Student: The target is a DUF2203 domain-containing protein from Chloroflexota. Its site spans a helical face and the neighboring strands and loops, and the binder is an antibody Fv.

Target sequence: MPHYFTRAEAEALLPAISVELGKIQVHYRQAQGLEKDLEEMQVKSMGNGHHLQGKILHVQESLLEHVQALQQAMEELQTLGCELKDPEIGLIDFLSLRNGEEVYLCWHLGEEHIDYWHTLEAGFAGRQPFEDE

Starting design: VH: QVQLVQSGAEVKKPGASVKVSCKAFGYYFLIYNIHWVRQAPGQGLEWVGWIAPNNGNTRYAQKFQGRVTMTRDTSISTAYMELSRLRSDDTAVYYCARVLGLTKPDLGSWGQGTMVTVSS VL: DIQMTQSPSSVSASVGDRVTIACQASQYIGNGVNWYQQRPGKAPQLLIYATDNLHSGVPSRFSGSGSGTDFTLTINSLQPEDFATYYCQQHDFNTWTFGGGTKLEIK

Modelled complex:
């Protein structure tokens, strides 16, 4: 049986979630940049022999550090029990119940409170505000 | 450029274990997760789990929890999947696959597959 | 868990035809759907990732579209090498789920 969050439960987790999302976003962006750099260096190495090997090793070592930090932050987020839906905007869903039916409480980094919900089918684009809030 | 080479076919009896290897070439092994996917004869694809080579962390599909162990040997850039207490319905081709990128968890490179036959 | 329902299970078509294969998720998954091609006796190969991005080397006759729960793979002007089995697949950062597959056969 899955865990269903109350709104209050999910709200209480937001500070911890925000810390991990911040780490995820930083390392995600850095890793993307280093992947691109590595790809470009590998193409040049094929054309110019091996003179770029020291730079490639440095980029690989830097990339590994970001991978490890990213994985650690993702594991921490997982232990909090929420679902990361979009790392770019820090979009988080919390599985919940509304009138006995499964829904997601919907929040992204930058929003002060959990003010929205959506059905499993509607997603972020179809999220609704809490009417009696 | 990215290449995953798997160990050869295996024939096992029910109750035994099998360990399939997946050797990686052409990239920095520690960076990218390796997934295992199986396909029973005439059937579709079924995800088994993944391993992160840099730290050995794993995630298994619920169906395989308690029977599968994924490991790696970073000194030879090789990932392993061991499946225990084999049953006839474990007969399948087992594939390893690498994610497309750190931010792209799509399975971009696949091994050639290892046939595991469990004779009843 | 998210289930992926793929339809049709098989389709017969001729070279030059346009074919559309559908995949429906049991819940909203955004644009996290991948498409794989598997030729007989071969490993699967990534065709399309993140709903509509062609993987490197994939011909432009392949396209993907969709959002939410409904996704499609379209093959324009079928070629002989396109007769294969196609799988959709969703992922999150922890689990992966494949559709049941669609076998594309020559008419």
């Amino acid at each position: 049986m899955p865990h269903y969050f109350t709104r209050a439960e999910a709200e209480a987790l937001l500070p911890a979630i925000s810390v991990e999302l911040g780490k995820i976003q930083v390392h995600y962006r850095q890793a993307q940049g280093l992947e691109k750099d590595l790809e470009e260096m590998q193409v040049k190495s094929m054309g110019n022999g091996h003179h770029l090997q020291g730079k490639i090793l440095h980029v690989q070592e830097s990339l590994l550090e970001h991978v490890q930090a990213l994985q650690q932050a993702m594991e921490e987020l997982q232990t909090l029990g929420c679902e990361l839906k979009d790392p770019e905007i820090g979009l988080i869903d919390f599985l919940s119940l509304r009138n006995g039916e499964e829904v997601y409480l919907c929040w992204h980094l930058g929003e002060e409170h959990i003010d929205y919900w959506h059905t499993l089918e509607a997603g972020f684009a179809g999220r609704q505000p809490f009417e009696d809030e | 450029q990215v290449q995953l080479v798997q160990s050869g076919a295996e024939v096992k009896k029910p109750g035994a274990s099998v360990k399939v290897s997946c050797k990686a070439f052409g990239y920095y092994f520690l960076i990218y997760n390796i997934h295992w996917v199986r396909q029973a004869p005439g059937q579709g694809l079924e995800w088994v789990g993944w391993i992160a080579p840099n730290n050995g962390n794993t995630r298994y599909a619920q169906k395989f929890q308690g029977r599968v162990t994924m490991t790696r040997d970073t000194s030879i850039s090789t990932a392993y999947m061991e499946l225990s207490r084999l049953r006839s319905d474990d007969t399948a081709v087992y594939y390893c696959a690498r994610v497309l990128g750190l931010t792209k968890p799509d399975l971009g490179s696949w091994g050639q597959g290892t046939m595991v036959t469990v004779s009843s | 868990d998210i289930q992926m329902t793929q339809s049709p299970s098989s389709v017969s078509a001729s070279v030059g035809d346009r074919v559309t294969i559908a995949c429906q998720a049991s819940q909203y998954i955004g644009n996290g759907v991948n498409w794989y091609q598997q030729r007989p006796g071969k490993a699967p190969q990534l065709l399309i990732y993140a709903t509509d991005n062609l993987h490197s080397g994939v011909p432009s006759r392949f396209s993907g579209s969709g959002s939410g729960t409904d996704f499609t793979l379209t093959i324009n002007s079928l070629q002989p090498e396109d007769f294969a089995t196609y799988y959709c697949q969703q992922h999150d950062f922890n689990t992966w789920t494949f559709g049941g597959g669609t076998k594309l056969e020559i008419k």

Tutor: Every structure and binding effect we discuss is computed, not measured. Numbering runs sequentially along each chain, without an antibody numbering scheme. Each mutant is compared with the parent sequence, meaning the best design so far.

Student: Heavy-chain Thr103 rests on target Tyr28 and Gln32. Light-chain Tyr28 covers target Glu121 to Gly123 and shares a backbone hydrogen bond with Leu120. What do heavy-chain Thr103Asn and light-chain Tyr28Arg do?

Tutor: The predicted effect is negative. The asparagine keeps only target Tyr28, the arginine merely grazes Leu120, and heavy-chain Leu102 loses its backbone bond to target Glu35. Either substitution could be responsible.

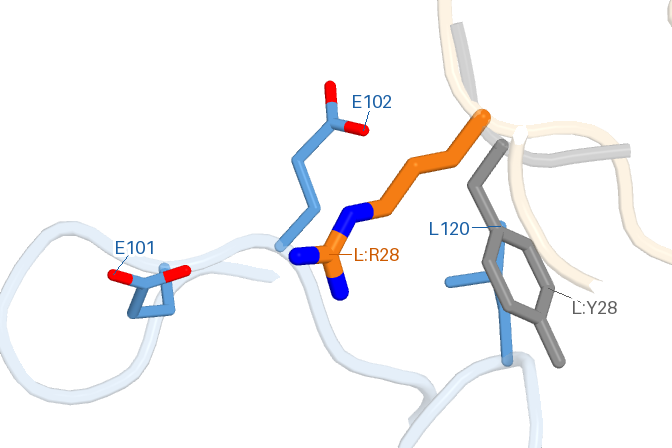
Light-chain Tyr28Arg near target Glu101, Glu102 and Leu120 (blue), with the old side chain (gray) laid onto the pose of the new one (orange). Throughout, dashed lines are the polar contacts of just the one model drawn; a bond that most other predictions lack is treated as absent in the text.

Student: Heavy-chain Ile31 touches target Leu63, Leu64 and Val67, while heavy-chain Tyr32 and Asn54 hydrogen-bond to target Glu35 and Gln71, respectively. How about heavy-chain Ile31Thr, Tyr32Phe, Asn54Asp and Thr103Ser?

Tutor: That mutant comes out far behind in the prediction. It cannot be placed reliably on the target, so there are no contacts to explain why.

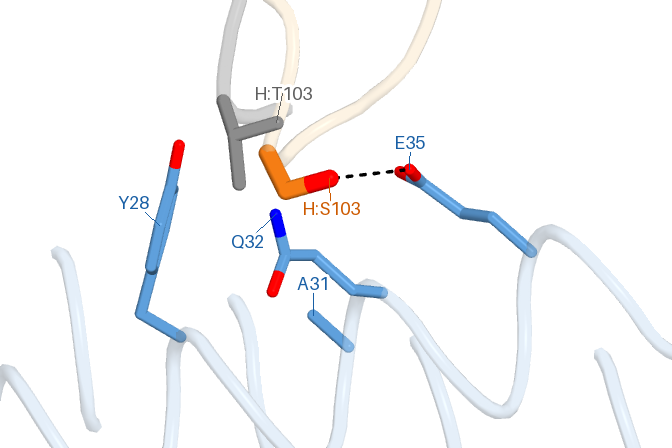
Heavy-chain Thr103Ser with target Tyr28, Ala31, Gln32 and Glu35.

Student: What if heavy-chain Ile31Pro, on that hydrophobic patch, is paired with light-chain Tyr28Ser, on the target's Leu120 loop?

Tutor: The pair is predicted to be beneficial and enters the parent sequence. Proline sits against target Val67, and serine retains the Leu120 backbone bond and the Glu121 contact. Both cover less surface than before, so the contacts leave the gain unexplained.

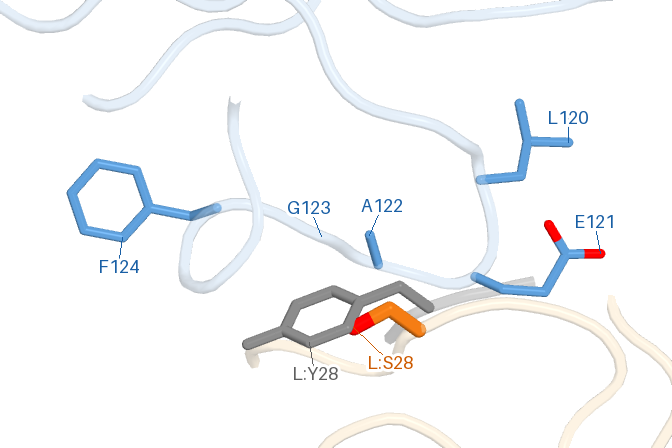
Light-chain Tyr28Ser beside target residues Leu120 to Phe124.

Student: Heavy-chain Leu102 lies among target Ala31, Glu35, Leu63 and Val67, with its backbone bonded to Glu35. What does Leu102Val do there?

Tutor: Its predicted effect is positive, and valine is carried forward. All those contacts persist, although heavy-chain Asn55 loses a hydrogen bond to target Gln71. The shorter, beta-branched side chain may fit more comfortably against the helices while staying hydrophobic.

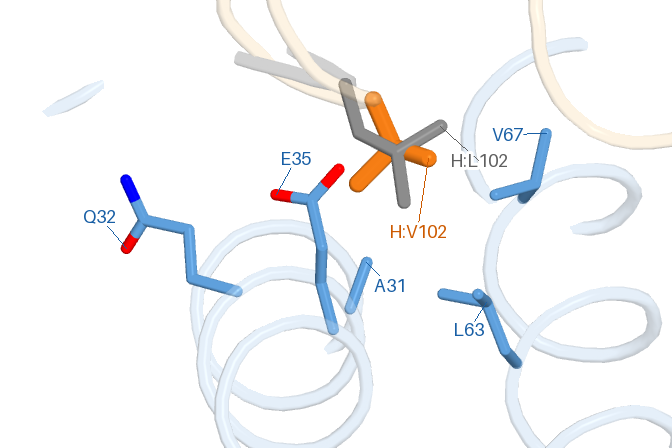
Heavy-chain Leu102Val among target Ala31, Glu35, Leu63 and Val67.

Student: Heavy-chain Leu30 touches target Leu64, and heavy-chain Pro31 now meets target Leu63 and Val67. Suppose they change along with the new valine and its neighbor: heavy-chain Leu30Met, Pro31Leu, Val102Lys and Thr103Tyr.

Tutor: The predicted effect is strongly negative, and no dependable binding arrangement emerges. Lysine in a partly hydrophobic space, next to a bulky tyrosine, might fit poorly, but no single cause is isolated.

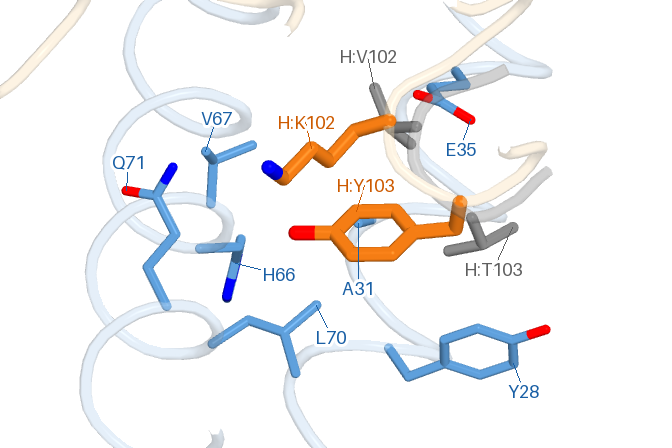
Heavy-chain Thr103Tyr and Val102Lys with target Tyr28, Glu35, Val67 and Leu70.

Student: Heavy-chain Tyr28 leans on target Gln60, while heavy-chain Asn33 and Asn55 only brush target Gln71. What about heavy-chain Tyr28Ile, Pro31Arg, Asn33Glu and Asn55Gly?

Tutor: They are predicted to be highly deleterious. Isoleucine keeps target Gln60 and arginine keeps Leu63, but glutamate has no steady partner and glycine scarcely reaches Glu75. Heavy-chain Asn54 also loses its bond to target Gln71. New charges near a hydrophobic patch may contribute.

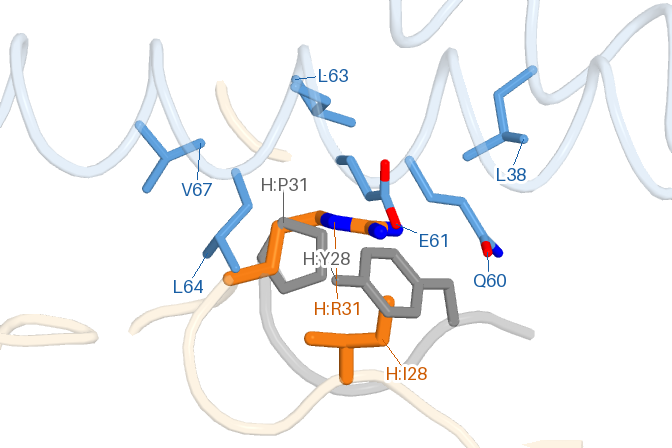
Heavy-chain Pro31Arg and Tyr28Ile with target Gln60, Leu63, Leu64 and Val67.

Student: Light-chain Gln27 lies against target Leu120, to which light-chain Ser28 bonds through its backbone. How do light-chain Gln27Ala and Ser28Arg fare with heavy-chain Leu30Ile and Asn33Asp?

Tutor: They come out far behind in the prediction. Isoleucine still meets target Leu64, but alanine and aspartate make no lasting contact. Arginine touches target Glu121 and bonds to the Ala122 backbone. Both mutants with this arginine lose the Leu120 backbone bond, which is suggestive, though neither tests it alone.

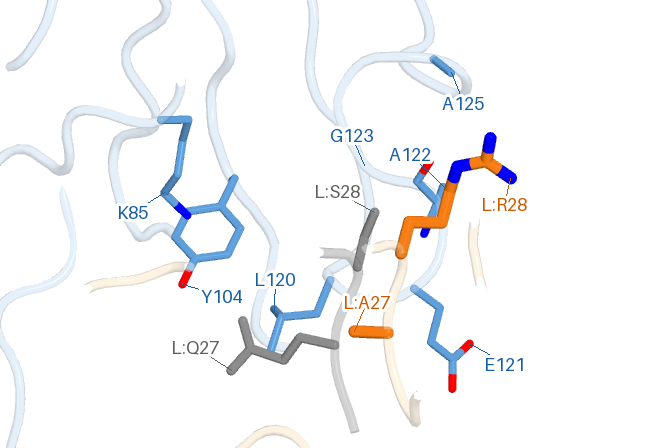
Light-chain Ser28Arg and Gln27Ala with target Leu120, Glu121 and Ala122.

Student: Light-chain Phe93 rests on target Met74 and Pro87. What happens with light-chain Phe93Arg, plus heavy-chain Tyr28Phe beside target Gln60?

Tutor: The combination is predicted to be neutral, so the parent sequence stays. The new phenylalanine adds target Leu38. Arginine forms a salt bridge with target Glu83, and light-chain Asp92 gains one with target Lys85. These gains may offset the lost hydrophobic contacts.

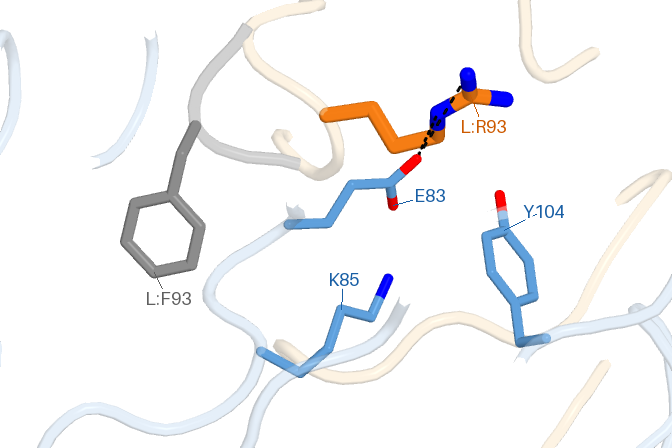
Light-chain Phe93Arg with target Glu83, Lys85 and Tyr104, the old binder overlaid on the new pose.

Student: Heavy-chain Tyr32 and Asn54 still bond to target Glu35 and Gln71, while heavy-chain Arg59 and light-chain Asn94 skim target Gln78. What of heavy-chain Tyr32Thr, Asn54Leu and Arg59Lys with light-chain Asn94Ile?

Tutor: The prediction puts them about level with the parent sequence, and none is kept. Threonine hardly reaches target Glu35 and lysine has no stable partner. Leucine, however, lies across target Leu64, Val67 and Gln68, isoleucine meets Gln78, and heavy-chain Asn55 takes over bonding to target Gln71. Gains and losses plausibly cancel.

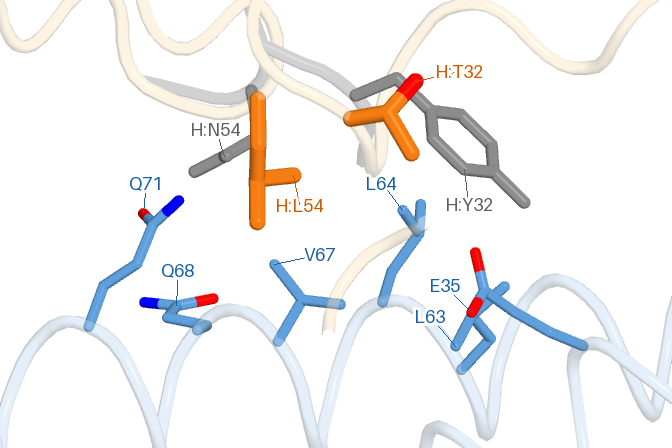
Heavy-chain Asn54Leu and Tyr32Thr with target Glu35, Leu64, Val67, Gln68 and Gln71.

Student: Heavy-chain Thr103 touches target Tyr28 and now hydrogen-bonds to Gln32. What does heavy-chain Thr103Asp do alone?

Tutor: It is predicted to be deleterious. Those contacts survive, but the new carboxylate sits close to target Glu35, so repulsion between negative charges is the likely cost.

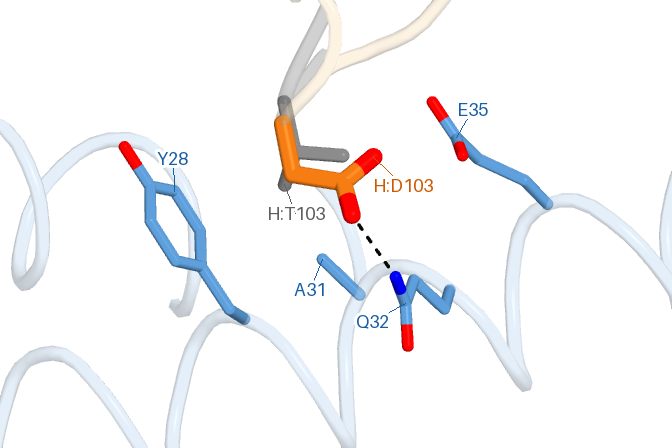
Heavy-chain Thr103Asp with target Tyr28, Ala31, Gln32 and Glu35.

Student: Light-chain Asp92 grazes target Leu84, and its neighbor Phe93 still covers target Met74 and Pro87. How about light-chain Asp92Leu and Phe93Asn with heavy-chain Tyr28Val and Thr103Ser?

Tutor: This mutant comes out behind in the prediction. Valine keeps target Gln60, serine keeps the Gln32 bond with less packing, and leucine meets Lys85. Asparagine makes only glancing contacts, so losing the light-chain ring without a compensating salt bridge may be part of the cost.

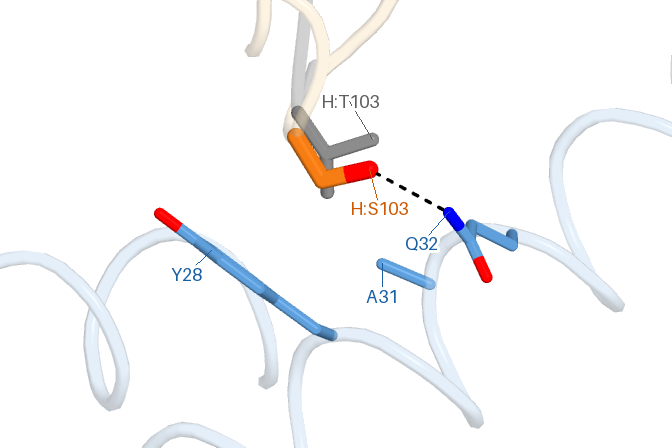
Heavy-chain Thr103Ser with target Tyr28, Ala31 and Gln32.

Student: Heavy-chain Asn55 has only a faint contact with target Gln71. What does heavy-chain Asn55Tyr change?

Tutor: The predicted effect is neutral, and asparagine stays. Tyrosine lies against target Gln68 and hydrogen-bonds to it. Heavy-chain Asn54 switches its bond from target Gln71 to Gln68, while heavy-chain Asn33 picks up target Gln71. The polar network seems to rearrange without net benefit.

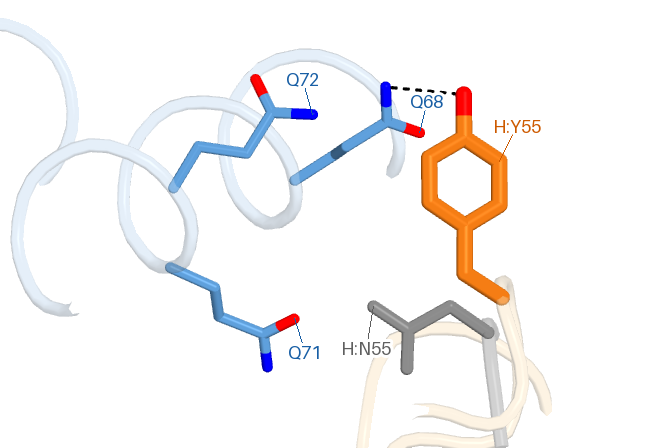
Heavy-chain Asn55Tyr with target Gln68, Gln71 and Gln72.

Student: Light-chain Gly30 has no steady contact, light-chain Asn94 skims target Gln78, and light-chain Ser28 holds target Leu120. Heavy-chain Pro31 remains on target Leu63 and Val67. What about light-chain Ser28Tyr, Gly30Tyr and Asn94Tyr with heavy-chain Pro31Ile?

Tutor: That mutant comes out ahead in the prediction and becomes the parent sequence. Light-chain Tyr30 reaches target Lys85, Leu91 and Phe124, bonding to the Phe124 backbone. Light-chain Tyr94 rests on target Glu83 and bonds to the Leu84 backbone.

The other two substitutions restore starting residues. Light-chain Tyr28 again covers target Glu121 to Gly123, and heavy-chain Ile31 meets target Gln60, Leu63 and Leu64. Meanwhile, heavy-chain Tyr32 loses its hold on target Glu35. Tyrosine offers both a broad ring and a hydrogen-bonding hydroxyl, which probably suits these strands and loops, but no substitution can take the credit alone.

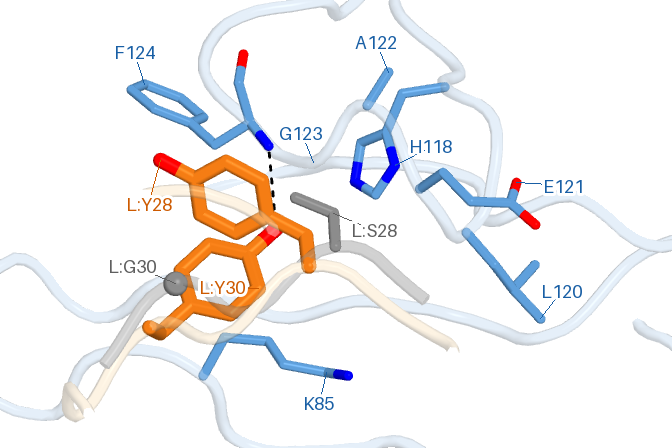
Light-chain Ser28Tyr and Gly30Tyr with target Lys85 and Leu120 to Phe124.

Student: Heavy-chain Asn33 just brushes target Gln71. How does heavy-chain Asn33Ser do?

Tutor: It is predicted to be neutral and is not retained. Serine has no steady target contact, but there is probably little to lose here.

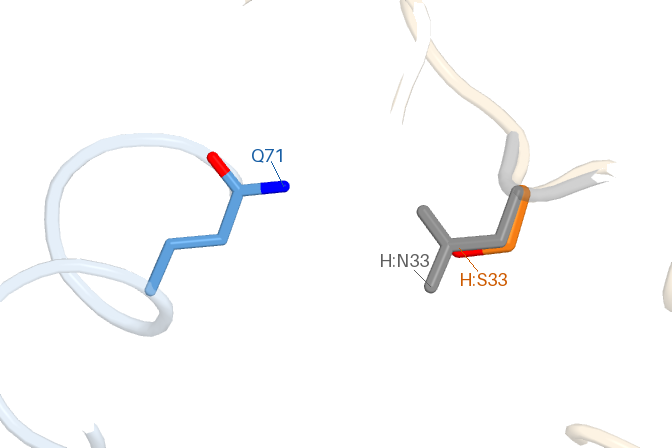
Heavy-chain Asn33Ser with target Gln71.

Student: Heavy-chain Asn57 hydrogen-bonds to target Glu75. And heavy-chain Asn57His?

Tutor: The prediction is essentially unchanged, and so the parent sequence stands. Histidine only grazes target Glu75, and light-chain Tyr94 loses its bond to target Leu84, suggesting that neither bond is decisive.

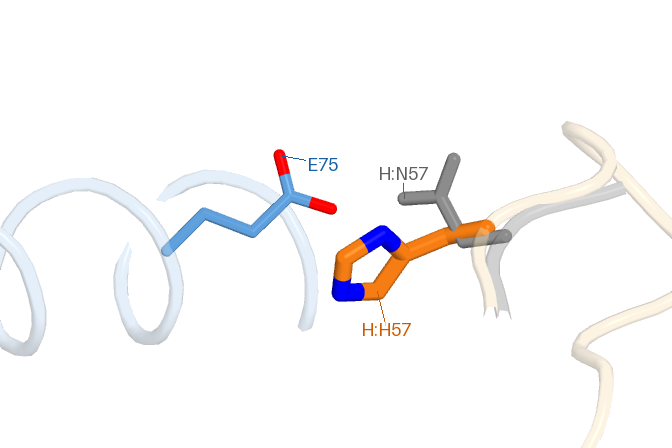
Heavy-chain Asn57His with target Glu75.

Student: Heavy-chain Tyr32 now skims target Glu35, Leu38 and Leu63. Light-chain Asn31 and Asp92 brush target Lys85 and Leu84, and light-chain Tyr94 holds target Glu83 and Leu84. What follows from heavy-chain Tyr32Arg with light-chain Asn31Asp, Asp92Lys and Tyr94Asn?

Tutor: The predicted effect is negative, even though arginine forms a salt bridge with target Glu35 and lysine forms one with Glu83. That lysine also approaches the like charge of target Lys85, while aspartate and asparagine make only marginal contacts. Repulsion, the missing tyrosine and reduced heavy-chain packing may outweigh the bridges.

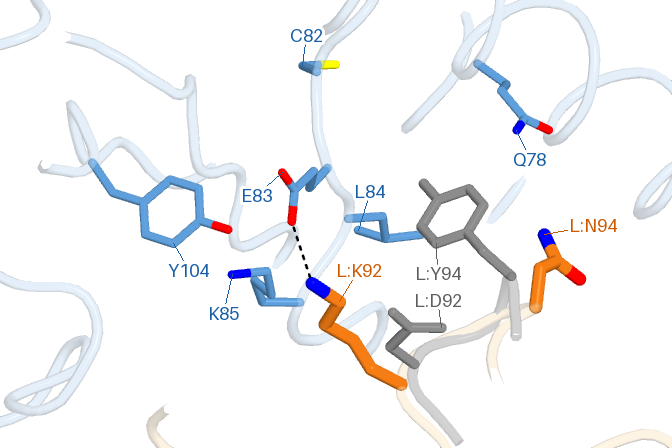
Light-chain Tyr94Asn and Asp92Lys with target Gln78, Glu83, Leu84 and Lys85.

Student: Heavy-chain Asn54 touches target Leu64 and bonds to Gln71, and light-chain Gln27 lies on target Leu120. What about heavy-chain Asn54Gln with light-chain Gln27Met?

Tutor: Together they are predicted to be neutral, and neither is kept. Glutamine preserves both interactions and adds target Gln68, while methionine still meets Leu120. Each appears to do its predecessor's job.

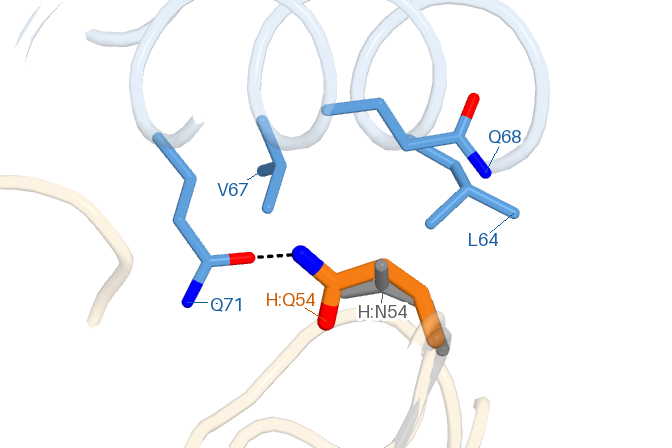
Heavy-chain Asn54Gln with target Leu64, Val67, Gln68 and Gln71.

Student: Which design ranks best overall?

Tutor: The current parent sequence, which comes out far ahead of the start in the prediction and has a confidently modelled interface. Its net substitutions are heavy-chain Leu102Val and light-chain Gly30Tyr and Asn94Tyr.

Final design: VH: QVQLVQSGAEVKKPGASVKVSCKAFGYYFLIYNIHWVRQAPGQGLEWVGWIAPNNGNTRYAQKFQGRVTMTRDTSISTAYMELSRLRSDDTAVYYCARVLGVTKPDLGSWGQGTMVTVSS VL: DIQMTQSPSSVSASVGDRVTIACQASQYIYNGVNWYQQRPGKAPQLLIYATDNLHSGVPSRFSGSGSGTDFTLTINSLQPEDFATYYCQQHDFYTWTFGGGTKLEIK

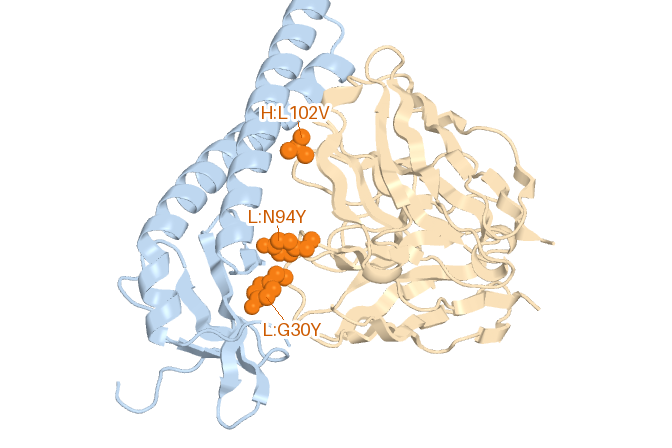
The whole final complex, with the target pale blue, the binder pale orange and the side chains that differ from the start as orange spheres.

Student: So what does this target want from a binder?

Tutor: On the helices, the predictions favor hydrophobic side chains at heavy-chain positions 30, 31 and 102, covering target Leu63, Leu64 and Val67. Valine over leucine at heavy-chain 102 is the one gain tied to a single substitution. Beside it, they favor a small, uncharged threonine at heavy-chain 103 against target Tyr28 and Gln32. Heavy-chain 54, 55 and 57 supply hydrogen bonds to target Gln71 and Glu75 but tolerate some variation.

On the strands and loops, the favored design has tyrosines at light-chain 28, 30 and 94, combining packing with hydrogen bonds to the target backbone. Light-chain 93 is phenylalanine, though a salt-bridging arginine is tolerated in one combination.

The predictions argue against aspartate at heavy-chain 103, near target Glu35. More tentatively, since these substitutions come in groups, they disfavor charges at heavy-chain 31, 33 and 102, lysine beside target Lys85, and an arginine at light-chain 28 that gives up the backbone bond to target Leu120.